# Design review: an antibody Fv against a Desulfovibrionaceae nonstructural protein

The target was a nonstructural protein from Desulfovibrionaceae, or possibly one domain of it.

Target sequence: MKYLIVEDFSGQAVPFIFPRRVDHVDMFEQLPYGKVLSAGYVELQPDGTFDCYGGNAELQLKADPQKDSALLKEAFRKRPDHH

Starting Fv: VH: EVQLVESGGGLVQPGGSLRLSCAASGFTLGDFGMNWVRQAPGKGLEWVGEIRKEASSYTTHYAESVKGRFTISRDDSKNSLYLQMNSLKTEDTAVYYCARTLVILDPGYHLAFSLDPWGQGTTVTVSS VL: DIVMTQTPLSLSVTPGQPASISCKSSQSLVDSKGFNRLNWVLQKPGQSPQRLIYEVSKRASGVPDRFSGSGSGTDFTLKISRVEAEDVGVYYCMQNLGLTTFGQGTKLEIK

Folding the sequences together gives this model.
């Protein structure tokens, strides 16, 4: 999987996860947000943790594995009504 | 240093075919979209088409004036871009440039898009 | 296709004097993020094109600060505050909101 972290109009970081076949720049261009903060690859581990790595060479971005994994974990944490 | 070098230009009769090459050095071609741009003698620049990178499924787009006659391809393992030109017309006479799509992430974290670098060009003459 | 119209098509300037080139697009160049997809390209005599300005007003690396760009939407301007001999060539505006298109070019000459 790939991920982007973008900034919304209120200045908050918003993560997006999408299939590897989708380009980072193409995905960002479809989003209503104006700023990209981070980009890379993510693996969902069996224990529910996110393993963020890599980056995007065209954007000259590298994943921040600890910071980005924490953002994804907070954004996608399991809830009783989430399936 | 980043560089693009075109080759394969020459003289061809109307209805003929020609294949242009563009060799990249100083960067990994596979990370970028690529373009062909032409310039007829004494005229301005005309975009011919693009090919996107593997991550964008190598999608191509063409100017209407060349659609169905020209095919853009790439071989990222050879760091090379190609333009196959079929059914050539005298109007196709031009210098042909390859140019890289540059994605610029400025200090404000938003994207800008440009063409950089450009090659030196290769001349195609379509004449009886 | 988005049509790009430049004026003037030719400009002859005394060294040290300002120059101004207008570019108008047939539709707005503002993208979904609120940024204008307008570039300026310079082709010096006997050379291939080179990028000059991107995103309306941002100078490419190595471009002198006497070059400035402005505008939004459909109306854009390139200005040279004090023309020098090295500035001769053909200036093109270029959009990449849609399929890439160029203006006709403005030839800058020194008197």
């Amino acid at each position: 999987m790939k991920y982007l972290i973008v900034e919304d109009f209120s200045g908050q970081a918003v993560p997006f996860i999408f299939p590897r076949r989708v380009d980072h720049v193409d995905m960002f261009e479809q989003l209503p947000y104006g700023k990209v903060l981070s980009a890379g690859y993510v693996e969902l581990q069996p224990d529910g943790t996110f393993d963020c790595y890599g980056g995007n060479a065209e954007l000259q971005l590298k994943a921040d594995p600890q910071k980005d994994s924490a953002l994804l974990k907070e954004a996608f944490r399991k809830r009783p009504d989430h399936h | 240093e980043v560089q693009l070098v075109e080759s394969g230009g020459g003289l061809v009769q109307p209805g003929g075919s020609l294949r242009l090459s563009c060799a990249a050095s100083g960067f990994t071609l596979g990370d970028f979209g690529m373009n062909w741009v032409r310039q007829a003698p004494g005229k301005g620049l005309e975009w011919v088409g693009e090919i996107r990178k593997e991550a964008s499924s190598y999608t191509t787009h063409y100017a209407e004036s060349v659609k169905g006659r020209f095919t853009i391809s790439r071989d990222d393992s050879k760091n090379s871009l190609y333009l196959q030109m079929n059914s050539l017309k005298t109007e196709d006479t031009a210098v042909y440039y390859c140019a890289r799509t540059l994605v610029i992430l400025d200090p404000g974290y938003h994207l800008a898009f440009s063409l950089d670098p450009w090659g030196q060009g290769t001349t195609v003459t379509v004449s009886s | 296709d988005i049509v790009m119209t430049q004026t003037p098509l030719s400009l002859s300037v005394t060294p040290g004097q300002p120059a101004s080139i207008s570019c108008k697009s047939s539709q707005s160049l503002v993208d979904s993020k609120g940024f204008n997809r307008l570039n300026w390209v310079l082709q010096k005599p006997g050379q291939s094109p080179q990028r000059l300005i991107y995103e309306v007003s941002k100078r490419a690396s190595g471009v002198p600060d006497r070059f400035s760009g402005s505008g939004s939407g459909t109306d854009f301007t390139l200005k040279i505050s004090r023309v020098e001999a090295e500035d001769v060539g053909v200036y093109y505006c270029m959009q990449n909101l849609g399929l890439t298109t160029f203006g006709q070019g403005t030839k800058l000459e020194i008197k």

The site combined acidic residues (D23, D26, E29, E58), hydrophobic residues (V25, F28, V36, L59, L61) and a loop from L31 to V36 with accessible backbone groups. Numbering is sequential along each chain, and binder residues are labelled heavy-chain or light-chain. All structures and binding effects described here were computed, and none were measured. Each variant was built on and compared with the template, the best design up to that point.

## 1. Heavy-chain L111I

Predicted binding by the L111I variant resembled that of the template, which was retained. In CDR-H3, leucine lay against target V25, F28 and L59. Isoleucine exchanged V25 for V36, apparently an even trade within the same hydrophobic patch.

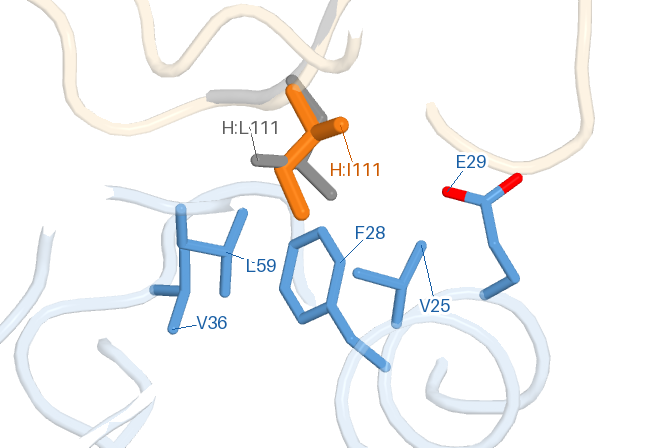
Heavy-chain L111I, with the old side chain gray, the new one orange, and target V25, F28, E29, V36 and L59 blue. Dashes in these pictures mark polar contacts in a single prediction; a bond that most other predictions lack is treated as absent in the text.

## 2. Heavy-chain A55G

The modelled effect of A55G on binding was neutral, and alanine stayed. Glycine preserved this CDR-H2 position's backbone hydrogen bond to target D23 but gave up the packing against it. The salt bridge from heavy-chain R52 to target D26 also disappeared, suggesting that neither lost contact was essential.

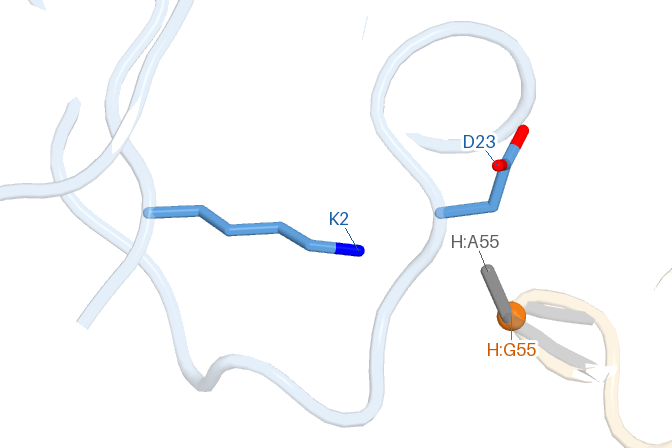
Heavy-chain A55G beside target K2 and D23.

## 3. Heavy-chain Y109I

The Y109I variant underperformed the template in prediction and was dropped. The CDR-H3 tyrosine had rested along target K35, V36 and L37, with a backbone hydrogen bond to V36. The isoleucine variant could not be placed reliably, so the structural cause remained unclear.

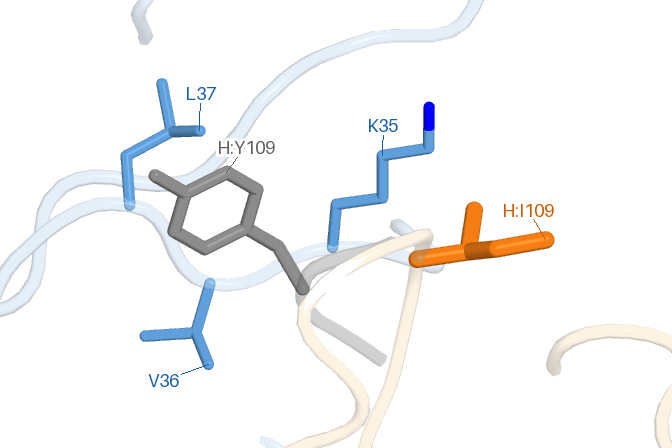
Heavy-chain Y109I, laid onto the template's pose, with target K35, V36 and L37.

## 4. Heavy-chain L111F

With L111F, the binder's predicted hold on the target loosened, so leucine stayed. An aromatic ring may have been too bulky for the space among target V25, F28 and L59, but the modelled pose was too uncertain to confirm this.

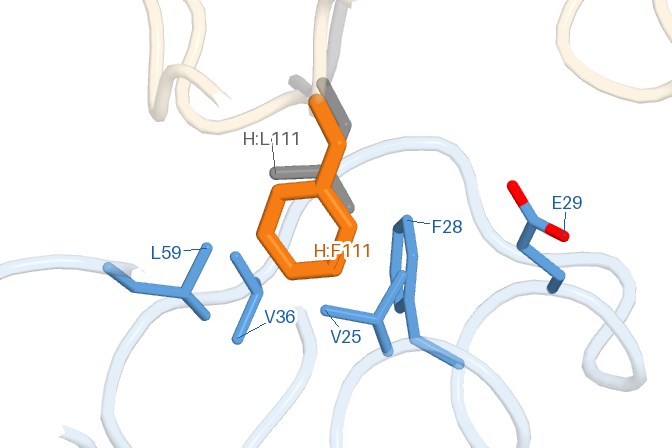
Heavy-chain L111F with target V25, F28, E29, V36 and L59.

## 5. Heavy-chain Y109R

The consequence of Y109R was stronger predicted binding, and the variant became the template. Arginine kept tyrosine's packing along target K35, V36 and L37 and the backbone bond to V36. It added a hydrogen bond to the L37 backbone, which may have helped. The gain came despite loss of the salt bridge between heavy-chain R52 and target D26.

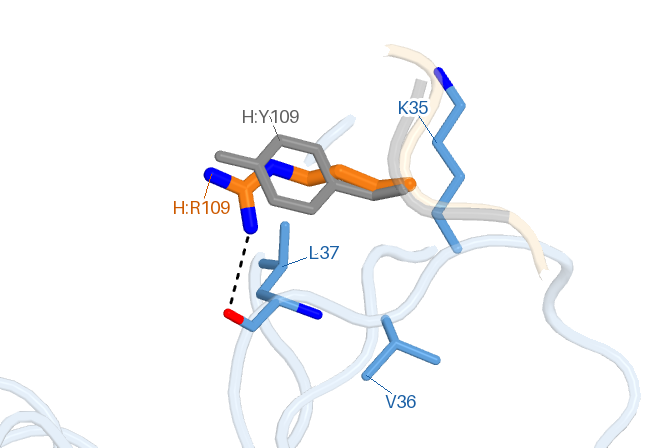
Heavy-chain Y109R alongside target K35, V36 and L37.

## 6. Heavy-chain R109N

Computed binding by the R109N variant was close to that of the template, which kept arginine. Asparagine retained the packing on target K35 and the backbone bond to V36, but lost arginine's other contacts. The bond to target L37 therefore seemed insufficient to explain arginine's advantage over tyrosine.

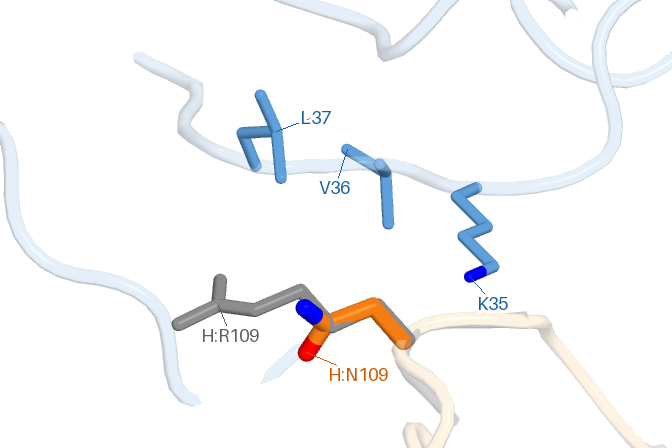
Heavy-chain R109N with target K35, V36 and L37.

## 7. Heavy-chain R52K, S57G and F113Y

The joint effect of R52K, S57G and F113Y on predicted binding was positive, and all three were carried forward. In CDR-H3, tyrosine preserved phenylalanine's packing on target V25 and E29 and added a hydrogen bond to E29, whose carboxylate suits a hydroxyl donor.

In CDR-H2, R52 had only grazed target D26, and its replacement made no lasting contact. Neither serine nor glycine at position 57 engaged the target. The new hydrogen bond was a plausible contributor, but no edit was tested alone.

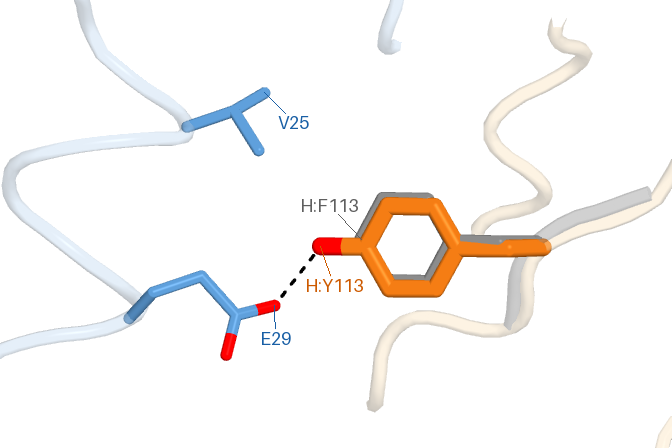
Heavy-chain F113Y with target V25 and E29.

## 8. Heavy-chain A55Y with light-chain K33R and F35S

The variant combining heavy-chain A55Y with light-chain K33R and F35S was predicted to perform far below the template and was rejected. In CDR-L1, lysine had donated hydrogen bonds to the backbone of target F28, L31 and Y33. Arginine kept only the F28 bond, although it gained a salt bridge to target E29.

Light-chain F35S removed a marginal contact with target G34, while heavy-chain Y55 packed on target R21 as well as D23. The disrupted lysine bonds were a reasonable suspect, but the edits' effects could not be separated.

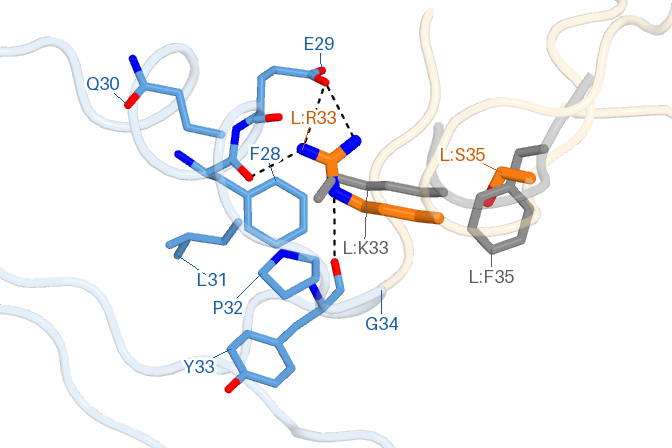
Light-chain K33R and F35S beside the target segment from F28 to G34.

## 9. Light-chain K33Y

With K33Y, the modelled hold on the target loosened greatly, and lysine was retained. Tyrosine still packed against this region and bonded to the backbone of target F28, E29 and L31, but no longer to that of target Y33. Heavy-chain R109 and Y113 also lost their packing on target K35 and V25, respectively. Lysine's compact, charged tip probably suited the cluster of backbone carbonyls better than a rigid, neutral ring did.

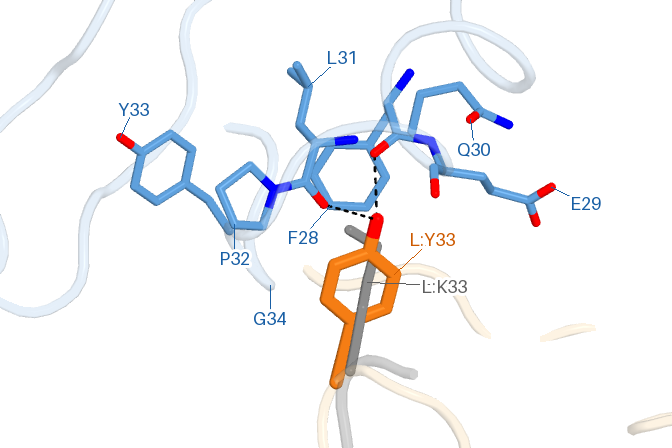
Light-chain K33Y beside target residues F28 through G34.

## 10. Heavy-chain R109G

R109G resulted in stronger computed binding and entered the template. Glycine gave up arginine's packing on target K35 but kept the backbone bond to V36. Nearby, heavy-chain V103 and L105 gained packing on target L59, and L105 left target V36.

A side chain was evidently dispensable here. Glycine's flexibility may have let CDR-H3 settle more favorably, although the contacts did not explain the full order of preferences at this position.

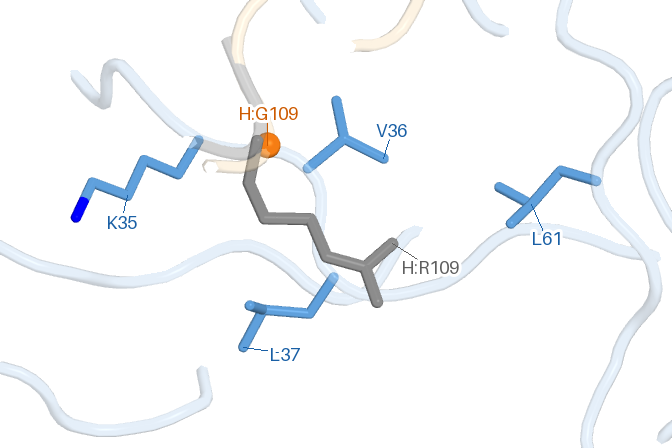
Heavy-chain R109G with target K35, V36, L37 and L61.

## 11. Heavy-chain L111R

Predicted binding by the L111R variant trailed that of the template, and the edit was discarded. Arginine still touched target F28 and formed a salt bridge with E29, but lost leucine's contacts with V25 and L59. Heavy-chain L105 also lost target L59, and the packing of heavy-chain Y113 shifted from target V25 to E29. The charge pair apparently could not repay the lost hydrophobic contact.

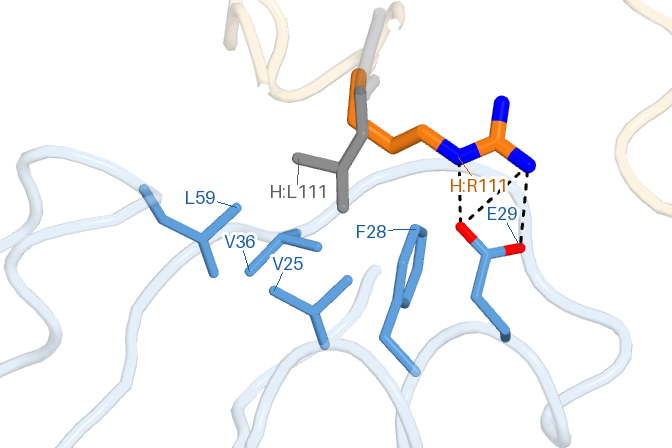
Heavy-chain L111R among target V25, F28, E29, V36 and L59.

## 12. Heavy-chain A55P

A55P had a neutral effect on modelled binding and was not adopted. Proline packed against target D23 as alanine had. Heavy-chain K53 and L105 lost packing on target D23 and L59, respectively, at no evident cost.

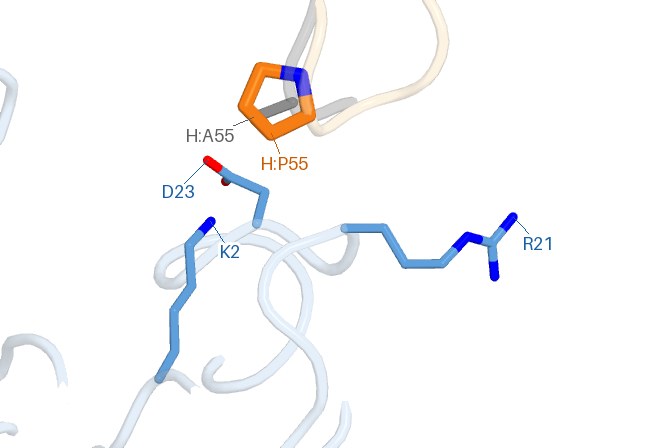
Heavy-chain A55P near target K2, R21 and D23.

## 13. Heavy-chain G108Y

The G108Y variant performed like the template in prediction, so glycine stayed. Both residues at this CDR-H3 position only brushed target K35, and the added ring found no substantial surface to cover.

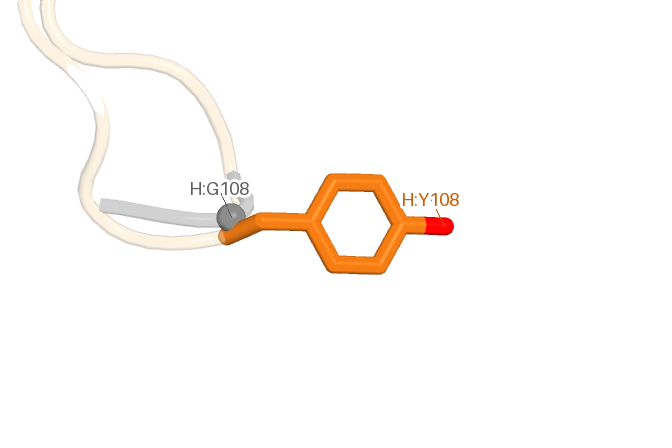
Heavy-chain G108Y, with no target residue near enough to be drawn.

## 14. Light-chain F35Y

With F35Y, the expected hold on the target was essentially unchanged, and the template stood. Either ring sat at the edge of the interface in CDR-L1, just reaching target G34, and the hydroxyl gained no partner on the target.

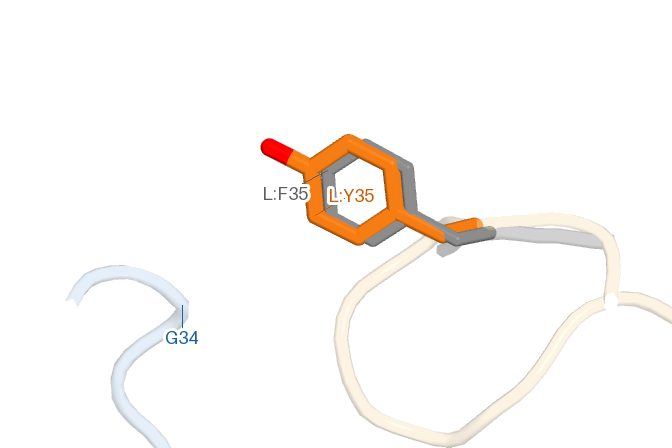
Light-chain F35Y near target G34.

## 15. Heavy-chain L105N

The consequence of L105N was weaker predicted binding, and leucine was kept. This CDR-H3 residue had covered target L59 and L61, whereas asparagine made a hydrogen bond to the L59 backbone instead.

The losses extended along the loop. Heavy-chain V103 left target L59, heavy-chain G109 lost its bond to target V36, and heavy-chain L111 left target V25, although heavy-chain Y113 gained packing on target E29. Leucine's nonpolar contact probably helped to seat the whole loop.

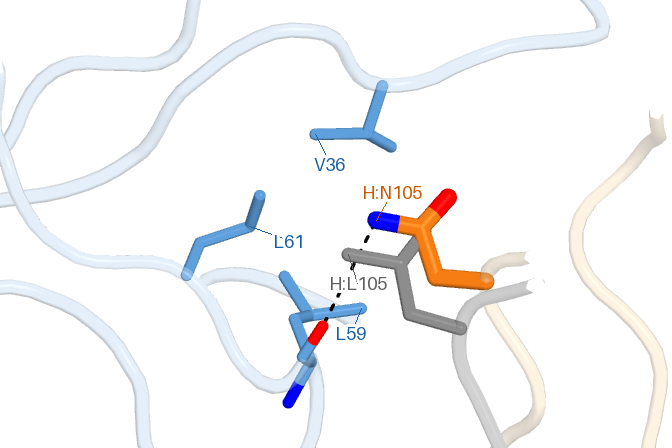
Heavy-chain L105N with target V36, L59 and L61.

## 16. Heavy-chain A112F

Predicted binding by the A112F variant surpassed that of the template, and the edit was carried forward. Neither alanine nor phenylalanine made a persistent contact with the target, so direct interactions did not explain the gain. An influence on the shape of CDR-H3 was possible but unproven.

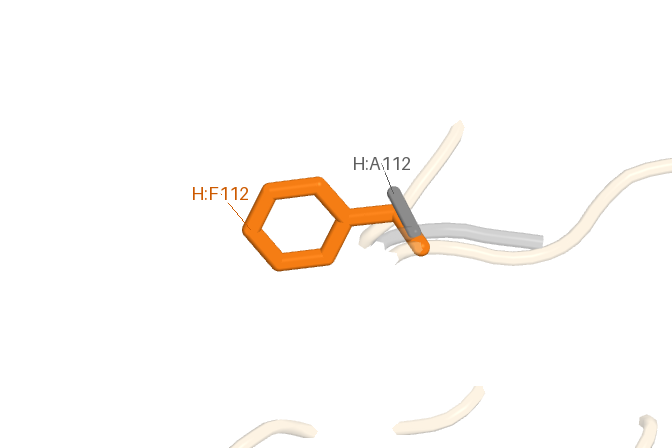
Heavy-chain A112F, with no target residue close enough to be shown.

## 17. Heavy-chain G33R and Y113F with light-chain L97V

The combined effect of heavy-chain G33R and Y113F and light-chain L97V on computed binding was negative, and none was kept. Phenylalanine packed on target V25 and E29 but lacked tyrosine's hydrogen bond to E29. Heavy-chain position 33 in CDR-H1 still only skimmed target E58, and light-chain position 97 in CDR-L3 remained without a stable contact.

Heavy-chain V103 and L105 both lost target L59, and the packing of heavy-chain K53 moved from target D23 to E58. The result was consistent with a useful tyrosine hydroxyl, but again did not isolate it.

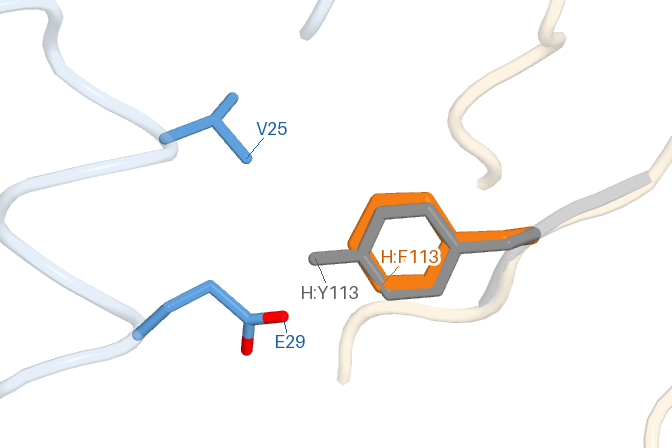
Heavy-chain Y113F with target V25 and E29.

## The final design and the target's preferences

The best design was variant 16, carrying heavy-chain R52K, S57G, Y109G, A112F and F113Y with the light chain unchanged. It was predicted to bind far better than the starting Fv, and its interface was modelled with confidence.

Final Fv: VH: EVQLVESGGGLVQPGGSLRLSCAASGFTLGDFGMNWVRQAPGKGLEWVGEIKKEASGYTTHYAESVKGRFTISRDDSKNSLYLQMNSLKTEDTAVYYCARTLVILDPGGHLFYSLDPWGQGTTVTVSS VL: DIVMTQTPLSLSVTPGQPASISCKSSQSLVDSKGFNRLNWVLQKPGQSPQRLIYEVSKRASGVPDRFSGSGSGTDFTLKISRVEAEDVGVYYCMQNLGLTTFGQGTKLEIK

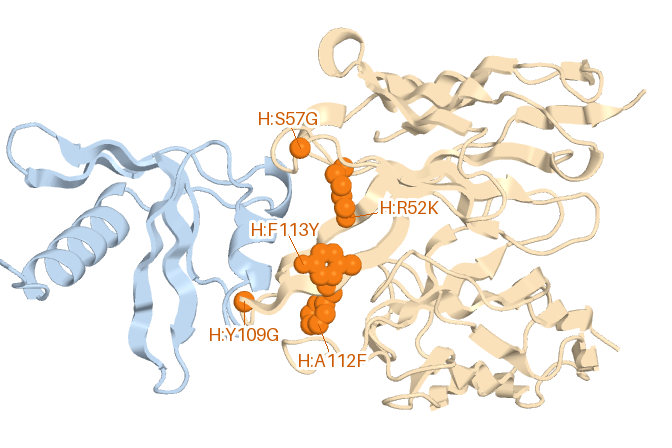
The final complex, with the target pale blue, the binder pale orange and side chains that differ from the start as orange spheres.

The predictions favored aliphatic CDR-H3 side chains over the target's hydrophobic surface. Heavy-chain L105 covered target L59 and L61, and heavy-chain L111 lay among target V25, F28, V36 and L59, where isoleucine also served. Heavy-chain position 109 bonded to target V36 through its backbone and did best as glycine. Phenylalanine was preferred at heavy-chain 112, for reasons the contacts left open.

Around this core, the predictions favored lysine at light-chain 33, bonding to the backbone of target F28, L31 and Y33. Tyrosine at heavy-chain 113, facing target E29, had support only from combined edits. Other contacts persisted without being tested directly: heavy-chain K53 paired with target D23 and E58, light-chain R37 paired with target E29, heavy-chain S56 bonded to target D26, and heavy-chain F32 and V103 packed on target E58.

The single edits at heavy-chain 55 and 108 and light-chain 35 offered no predicted gain. The predictions argued against asparagine at heavy-chain 105, isoleucine at heavy-chain 109, phenylalanine or arginine at heavy-chain 111 and, most strongly, tyrosine at light-chain 33, where arginine was also suspect. They did not favor giving up the hydrophobic packing of heavy-chain 105 or 111 for a new hydrogen bond or salt bridge.